Walk-through: fitting an antibody to the bacterial toxin RelE

The target is RelE, the toxin half of a bacterial toxin–antitoxin pair, which halts protein synthesis by cutting messenger RNA on the ribosome. The binder is an antibody Fv, made of one heavy-chain and one light-chain variable domain. Every structure and every verdict on binding below is computed, not measured at the bench, so whether any of these designs truly binds is unknown.

Target sequence, RelE: MLKIEKGTKYAVVYTKAFLRDFRRLDKSDRYDLQKLHTIIQQLADGEILDASPRHHRLHGDMQGFFECHIQGDWLLVYERREKELILVAQRTGTHSALFG

Starting binder, heavy chain then light chain: VH: EVQLVQSGGGLVKPGGSLRLSCAASGISFSGRAASWVRQAPGKGLEWVSVIWPSGNTNYADSVKGRFTISRDNSKNTLYLQMNSLRAEDTAVYYCARLVGIGEVIIPFAYWGQGTLVTVSS VL: DIQMTQSPSSLSASVGDRVTITCRASQSIGEYLNWYQQKPGKAPKLLIYAADILESGVPSRFSGSGSETEFTLTISSLHPDDFATYYCQQTYDTSQPTFGQGTKVEIK

Predicted starting complex, target first:
Amino acid sequence: MLKIEKGTKYAVVYTKAFLRDFRRLDKSDRYDLQKLHTIIQQLADGEILDASPRHHRLHGDMQGFFECHIQGDWLLVYERREKELILVAQRTGTHSALFG
Amino acid sequence: EVQLVQSGGGLVKPGGSLRLSCAASGISFSGRAASWVRQAPGKGLEWVSVIWPSGNTNYADSVKGRFTISRDNSKNTLYLQMNSLRAEDTAVYYCARLVGIGEVIIPFAYWGQGTLVTVSS
Amino acid sequence: DIQMTQSPSSLSASVGDRVTITCRASQSIGEYLNWYQQKPGKAPKLLIYAADILESGVPSRFSGSGSETEFTLTISSLHPDDFATYYCQQTYDTSQPTFGQGTKVEIK
Repeated sequence: MLKIEKGTKYAVVYTKAFLRDFRRLDKSDRYDLQKLHTIIQQLADGEILDASPRHHRLHGDMQGFFECHIQGDWLLVYERREKELILVAQRTGTHSALFG
Repeated sequence: EVQLVQSGGGLVKPGGSLRLSCAASGISFSGRAASWVRQAPGKGLEWVSVIWPSGNTNYADSVKGRFTISRDNSKNTLYLQMNSLRAEDTAVYYCARLVGIGEVIIPFAYWGQGTLVTVSS
Repeated sequence: DIQMTQSPSSLSASVGDRVTITCRASQSIGEYLNWYQQKPGKAPKLLIYAADILESGVPSRFSGSGSETEFTLTISSLHPDDFATYYCQQTYDTSQPTFGQGTKVEIK
């Protein structure tokens, strides 16, 4: 895992799986990665997305994580660890790429 | 297919100026960070400069005030304007496009073919 | 300014040998360490990023390990194609993403 200290409420931690997912998105060159960055920044600042239809809790193998829609079917899977004040970026990509 | 095609190198006298170009196809500079890296003959890689999606820039101390990195998104082209050139600036110059999340760099994954700059009387 | 020091500066090895190259950072950089291979007259090629993630298309005989200040690139069984110069690079300080001085791997 890669940890970044940014002066936000939550320090951001990127998993190795996230970095591989992100590398795949970059190779396709069809994704506006600034939108992903904006959402991660909002979550790291402590913004609450729970009222949005784009934010809900995951179940099954990813129980304890949340998903957030970046655009269309493009998702961010994340976890906020309140005791440690860290935001863990777990996975990103289309629903079929992540769950299919 | 992805290509970064460089141009603009050559022989220049000390104190002269030169502009390097790096044109991308198959990938975009827009929304990504891009960098210049140089390699003096027989020596290692030395990072030179980076331009971020925001337009912010950083430079190695050895080139600050003399070199300017820029890009033209409409031409998908990265530039390095080199002024007040010195003999120690003699090197092969590479452009590279990075994969980043904000200021987090996921490494220099795409490289140009290199352009030789020779600074000699 | 984060200094990256590689060791050894050069080594001689035979095909089939296990090769280990070390990179040391002057301060803790977490896992923000990348490895590149460069052959004469060619641009560098990314091998490993985030200390241990193998870039797509890179042979599995290459591996990376380490964190904080000490990192290792290992070639489990050297191939003729692996005679090259290898560079580490830190990207922890994104305003100054410095390289190590390089390690040349030569045929014995």

Numbering runs sequentially along each chain. Binder residues are always introduced by their chain; residues named without one belong to RelE.

The site is built mostly from helices, with a strand edge and a loop beside them. It mixes two characters. Phe18, Leu19, Phe22, Leu33 and, on the strands, Leu2 and Ile4 are greasy, while Lys16, Arg23, Asp26 and Asp29 carry charge. In the starting model, heavy-chain Ile101 and Ile106 cover the greasy helix faces, and heavy-chain Arg32 and Arg97 pair with Asp26. Light-chain Glu31 and Asp52 form salt bridges with Lys16, and light-chain Glu55 does the same with Arg23. Light-chain Tyr32 rests on Leu2 and Ile4. This starting design is the first "current lead"; each candidate below is built on the lead of the moment and compared with it.

1. The first candidate carries heavy-chain P53L, in CDR-H2. Our model suggests that P53L does not noticeably affect recognition of the target, so the current lead stays. Heavy-chain Pro53 only grazes Gln34, and the leucine does no more. Heavy-chain Val104 loses its packing on Ile4, with no visible cost. A plausible reading is that position 53 sits too far out for one greasy side chain to matter.

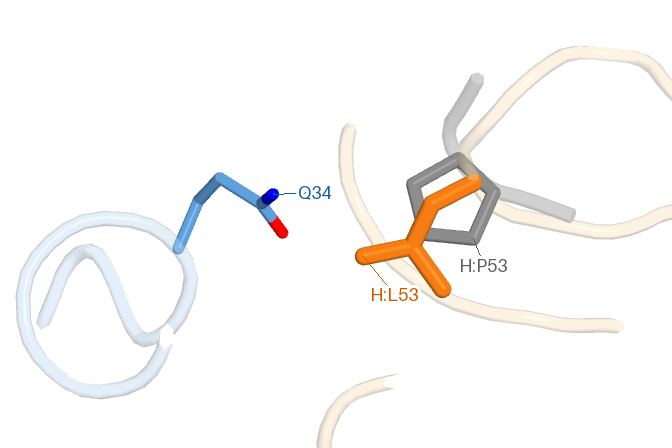
Heavy-chain P53L beside Gln34, with the old side chain in gray, the new one in orange and the target in blue. In every panel, a dashed line is a polar contact in that particular model; the text goes by what most predictions agree on, which may be fewer bonds.

2. The next candidate pairs heavy-chain I101F, in CDR-H3, with light-chain D52N, in CDR-L2. The I101F + D52N variant binds the target about equally, probably, and the lead is unchanged. Heavy-chain Ile101 packs on Tyr14, Phe18, Phe22 and His37; the phenylalanine keeps only Phe22 and His37. Light-chain Asp52 gives up its salt bridge with Lys16, and the asparagine makes a hydrogen bond there instead. Both replacements keep some of the old chemistry, which may be why little changes, though a gain and a loss could also be cancelling.

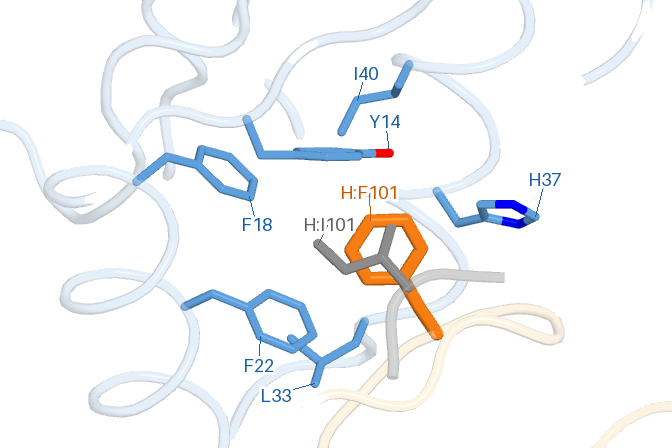
Heavy-chain I101F among Tyr14, Phe18, Phe22, Leu33, His37 and Ile40.

3. Here two CDR-H3 changes come together, heavy-chain V99Y and G102T. With V99Y + G102T, predicted binding comes out far weaker than for the current lead, which is kept. The new side chains do find partners: tyrosine touches Phe22, Arg23 and Asp26, and threonine reaches Tyr14. Elsewhere, heavy-chain Val104 loses Ile4, heavy-chain Ile106 loses Phe22, and light-chain Glu31 loses its hydrogen bond to the backbone of Met1. The added bulk may disturb the rest of the loop, but the pair cannot be split into separate effects.

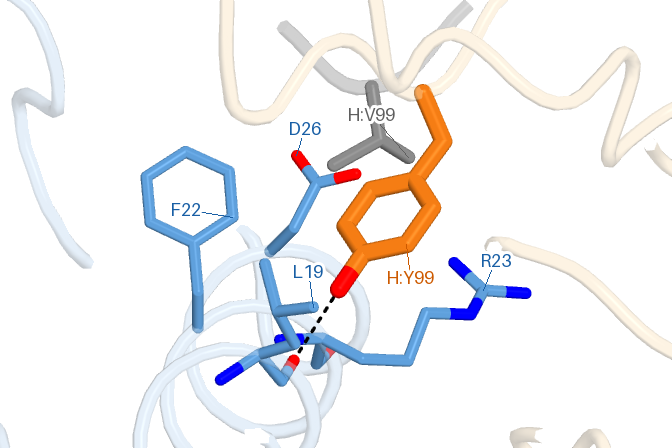
Heavy-chain V99Y near Leu19, Phe22, Arg23 and Asp26.

4. This candidate has one change, heavy-chain Y110L, late in CDR-H3. Predicted binding strength for the Y110L variant seems level with the current lead, which stays in place. Heavy-chain Tyr110 packs on Arg23 and hydrogen-bonds to it; the leucine holds no steady contact. Heavy-chain Arg97 also loses its salt bridge with Asp26. On paper that is a real loss, and the contacts do not explain why the prediction barely moves.

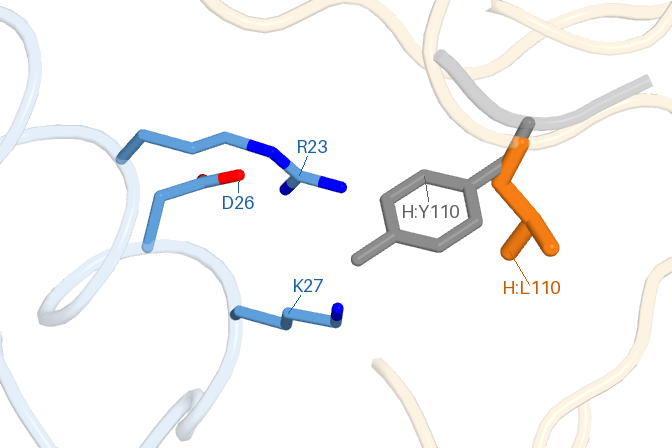
Heavy-chain Y110L near Arg23, Asp26 and Lys27.

5. Position 110 changes again, now as heavy-chain Y110W together with heavy-chain R97N. As far as predicted binding goes, R97N + Y110W is strongly detrimental, and the lead is retained. Neither new side chain keeps a steady contact, so the salt bridge from heavy-chain Arg97 to Asp26 and the tyrosine's contacts with Arg23 all go. Heavy-chain Arg32 gains a hydrogen bond to the backbone of Asp26 but no longer packs on Leu33. Asparagine has no charge to offer Asp26, which may contribute. Still, candidate 4 lost the same bridge at no predicted cost, so that loss alone is not a full explanation.

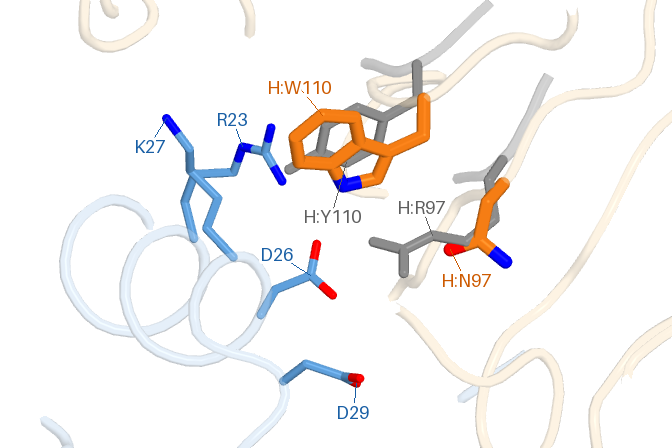
Heavy-chain R97N and Y110W near Arg23, Asp26, Lys27 and Asp29.

6. Heavy-chain G100L, in CDR-H3, is joined here by light-chain Y49P, a framework position beside CDR-L2. If this binder is edited by G100L + Y49P, it is expected to bind the target far less strongly, and the lead stands. Before the change, heavy-chain Gly100 lightly touches Phe22, and light-chain Tyr49 brushes Leu19, Arg20 and Arg23. The model cannot place either new side chain reliably, so contacts offer no explanation. Leucine adds bulk and proline stiffens the backbone; either could be at fault.

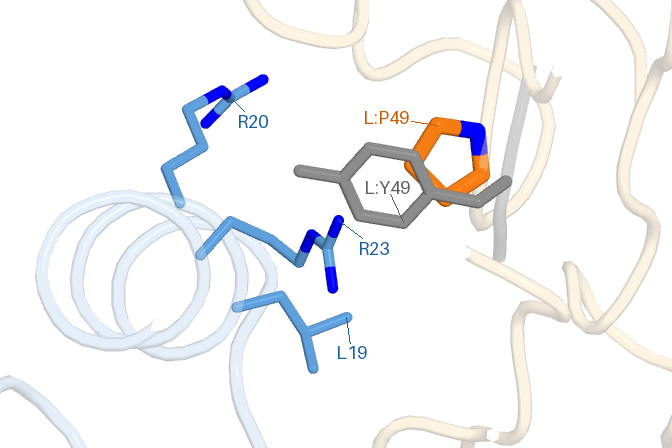
Light-chain Y49P near Leu19, Arg20 and Arg23.

7. Heavy-chain position 101 returns, alone this time, as I101R. Our model suggests that I101R strongly hinders recognition of the target, so the lead does not move. Heavy-chain Ile101 sits among Tyr14, Phe18, Phe22 and His37, and the arginine has no trustworthy placement there. The likely reason is that a long, charged side chain is a poor match for a largely greasy, aromatic pocket.

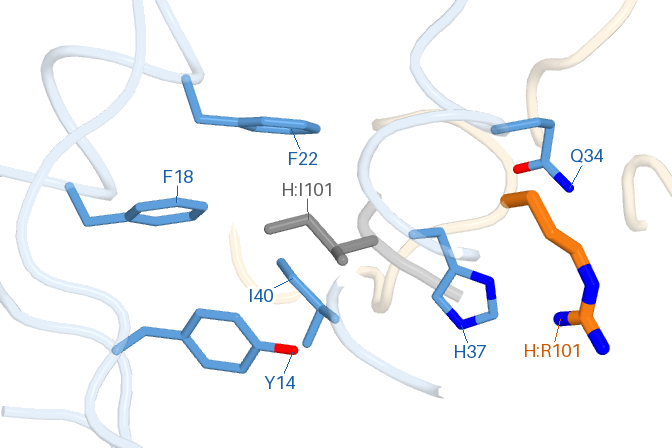
Heavy-chain I101R, laid onto the earlier design's pose, with Tyr14, Phe18, Phe22, Gln34, His37 and Ile40.

8. Light-chain position 52 is also revisited on its own, as D52W. The D52W variant binds the target worse, probably, and the lead is kept. Light-chain Asp52 makes a salt bridge with Lys16, whereas the tryptophan can only pack against that lysine. Heavy-chain Ile106 also loses Phe22. Losing the charge may hurt, but D52N lost it too, in a pair that came out level, so the bulk of tryptophan may matter as well.

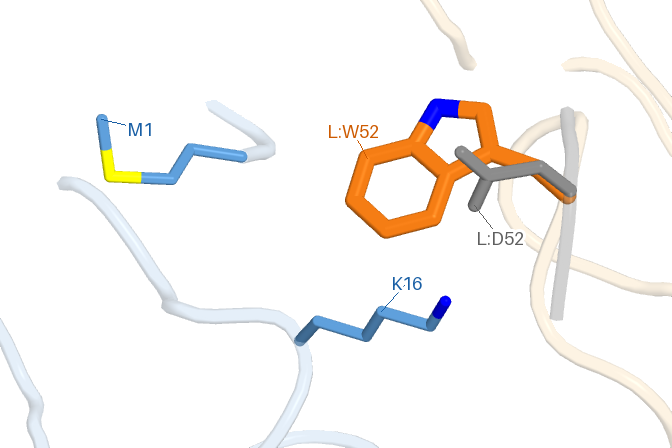
Light-chain D52W near Met1 and Lys16.

9. Two CDR-H3 changes are combined, heavy-chain I101L and V104T. With I101L + V104T, predicted binding comes out stronger than for the current lead, and both changes are carried forward. Heavy-chain Leu101 still packs on Tyr14, Phe22 and His37, gives up Phe18, and adds Leu33 and Leu36. Heavy-chain Thr104 only skims Ile4, where valine had packed. Leucine is as greasy as isoleucine but shaped differently, which may let it reach more of the pocket. The share owed to V104T is unknown.

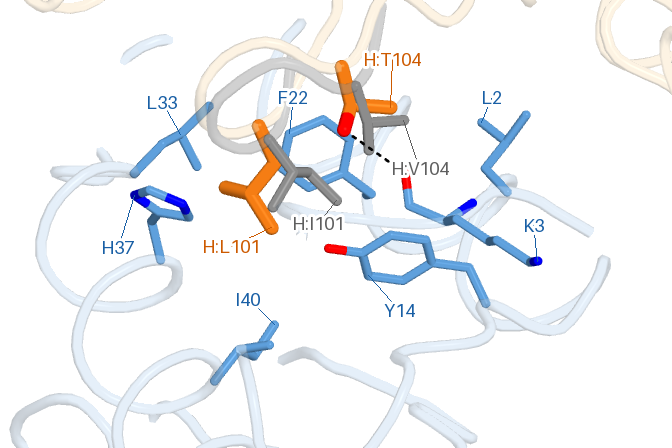
Heavy-chain I101L and V104T near Leu2, Lys3, Tyr14, Phe22, Leu33, His37 and Ile40.

10. On the new lead, heavy-chain V99I is tried alone. Predicted binding strength for the V99I variant seems lower than for the current lead, which remains. Heavy-chain Val99 now packs on Phe22, Arg23 and Asp26; the isoleucine keeps the last two and loses Phe22. Heavy-chain Ile106 loses Phe22 as well, while heavy-chain Ile105 gains Leu19. The slightly larger side chain may be more than this spot can hold.

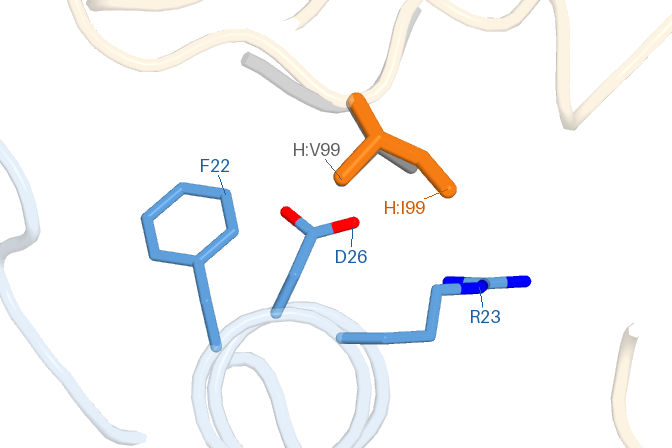
Heavy-chain V99I near Phe22, Arg23 and Asp26.

11. Heavy-chain Y110R is paired with light-chain Y49H. As far as predicted binding goes, Y110R + Y49H is strongly detrimental, and the lead is unchanged. Heavy-chain Tyr110 had a hydrogen bond to Arg23, and the arginine has no steady contact. Light-chain Tyr49 had packed on Arg23, and the histidine merely grazes it and Leu19. Placing an arginine near Arg23 invites repulsion between like charges, a plausible cause, though the histidine may share the blame.

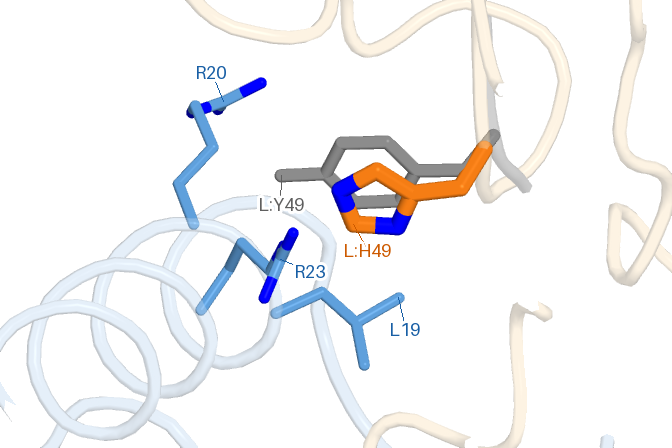
Light-chain Y49H near Leu19, Arg20 and Arg23.

12. One change is made in CDR-L1, light-chain Y32F, which removes a single hydroxyl. If this binder is edited by Y32F, it is expected to bind the target more strongly, and the change joins the lead. Light-chain Tyr32 packs on Leu2 and hydrogen-bonds to the backbone of Lys3. The phenylalanine gives up that bond and packs on Leu2, Lys3 and Ile4. Heavy-chain Arg32 loses its salt bridge with Asp29. A purely greasy ring probably suits this strand edge better than one with a polar tip.

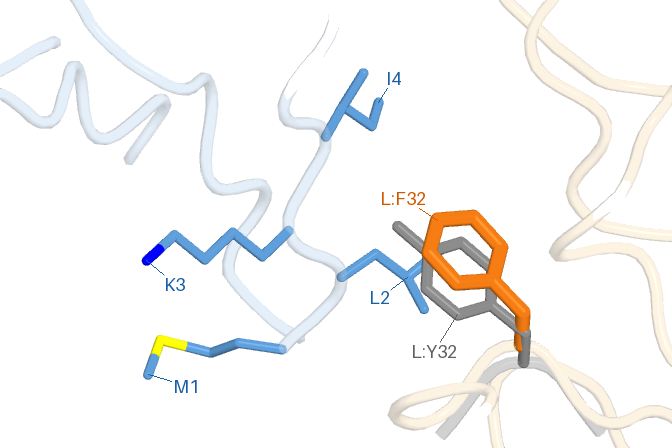
Light-chain Y32F near Met1, Leu2, Lys3 and Ile4.

13. Light-chain F32Y, which undoes the previous change, comes with heavy-chain G31P in CDR-H1. Our model suggests that G31P + F32Y strongly hinders recognition of the target, and the lead keeps its phenylalanine. The tyrosine regains its hydrogen bond to the backbone of Lys3 but loses packing on Lys3 and Ile4. Heavy-chain Gly31 had lightly touched Gln34, and the proline has no steady contact. The drop looks larger than the reversal alone should cause, so proline's rigidity next to heavy-chain Arg32 may add to it.

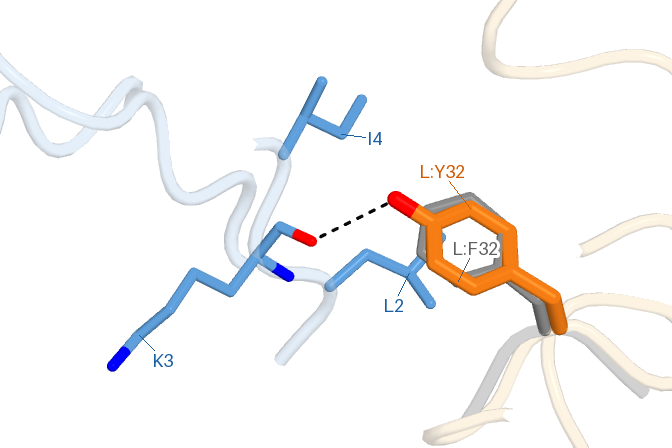
Light-chain F32Y near Leu2, Lys3 and Ile4.

14. Heavy-chain position 53 is tried again, as P53V. The P53V variant binds the target about equally, probably, so the lead stays. Where the proline only grazes Gln34, the valine packs on it. As with P53L, this outlying position seems to have little influence; a greasy side chain against polar Gln34 may simply gain little.

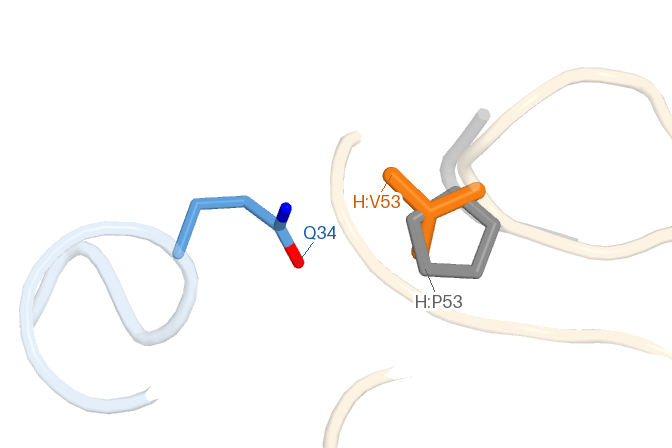
Heavy-chain P53V beside Gln34.

15. Next is heavy-chain G102E, in CDR-H3. With G102E, predicted binding comes out weaker than for the current lead, which is retained. The glycine's light touch on His37 disappears. Heavy-chain Arg32 and Arg97 both gain salt bridges with Asp29, yet heavy-chain Ile106 loses Leu19 and Phe22, and light-chain Phe32 loses Lys3. The new charged contacts apparently do not make up for the lost greasy packing.

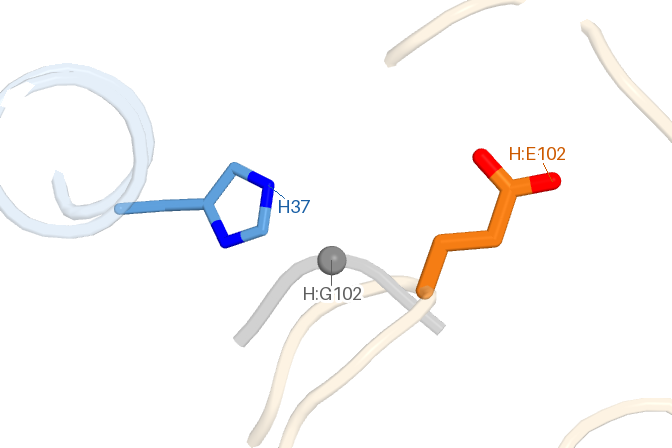
Heavy-chain G102E near His37.

16. The change here is heavy-chain S28Q, in CDR-H1. Predicted binding strength for the S28Q variant seems level with the current lead, which stands. The backbone of heavy-chain Ser28 hydrogen-bonds to Asp29; with glutamine, only a faint touch remains. That single bond at the edge of the site is probably worth little.

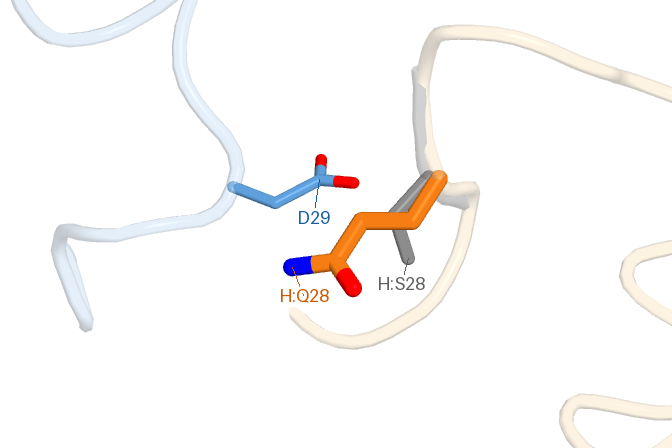
Heavy-chain S28Q near Asp29.

The best design is therefore the start plus heavy-chain I101L + V104T and light-chain Y32F, and it is predicted to bind far better than the start.

Final binder, heavy chain then light chain: VH: EVQLVQSGGGLVKPGGSLRLSCAASGISFSGRAASWVRQAPGKGLEWVSVIWPSGNTNYADSVKGRFTISRDNSKNTLYLQMNSLRAEDTAVYYCARLVGLGETIIPFAYWGQGTLVTVSS VL: DIQMTQSPSSLSASVGDRVTITCRASQSIGEFLNWYQQKPGKAPKLLIYAADILESGVPSRFSGSGSETEFTLTISSLHPDDFATYYCQQTYDTSQPTFGQGTKVEIK

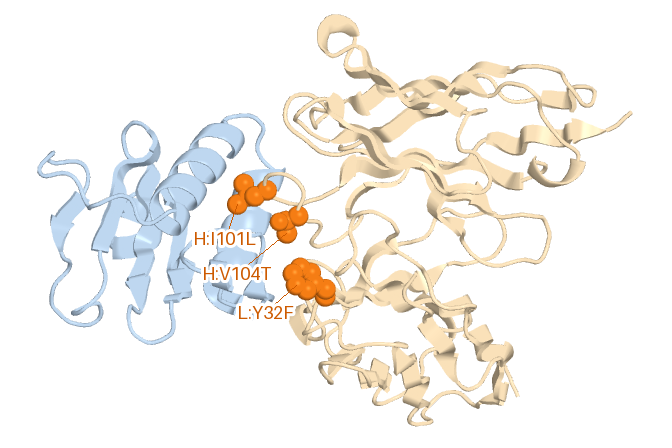
The whole final complex, with RelE in pale blue, the binder in pale orange and the changed side chains as orange spheres.

What does this target want from a binder? The predictions favor a greasy center with charged partners around it. Heavy-chain position 101 carries much of that center: leucine is in the best design, phenylalanine came out level in a pair, and arginine alone was far worse. Light-chain position 32 favors phenylalanine over tyrosine against Leu2 and Ile4. Heavy-chain position 99 favors compact valine, since isoleucine alone was worse and tyrosine failed in a pair.

Around the center, an acid at light-chain position 52 suits Lys16. Asparagine may be tolerated, but tryptophan is not favored. Keeping heavy-chain Arg97 opposite Asp26 is prudent, though its value was never isolated. Heavy-chain position 110 accepts leucine, while tryptophan and arginine appeared only in pairs that did badly. Heavy-chain Gly102 is best left small, with the clearest evidence coming from glutamate. Changes at heavy-chain positions 28 and 53 are predicted to matter little. Above all, the predictions warn against charge in the greasy pocket and extra bulk in CDR-H3, even when a new side chain finds contacts of its own.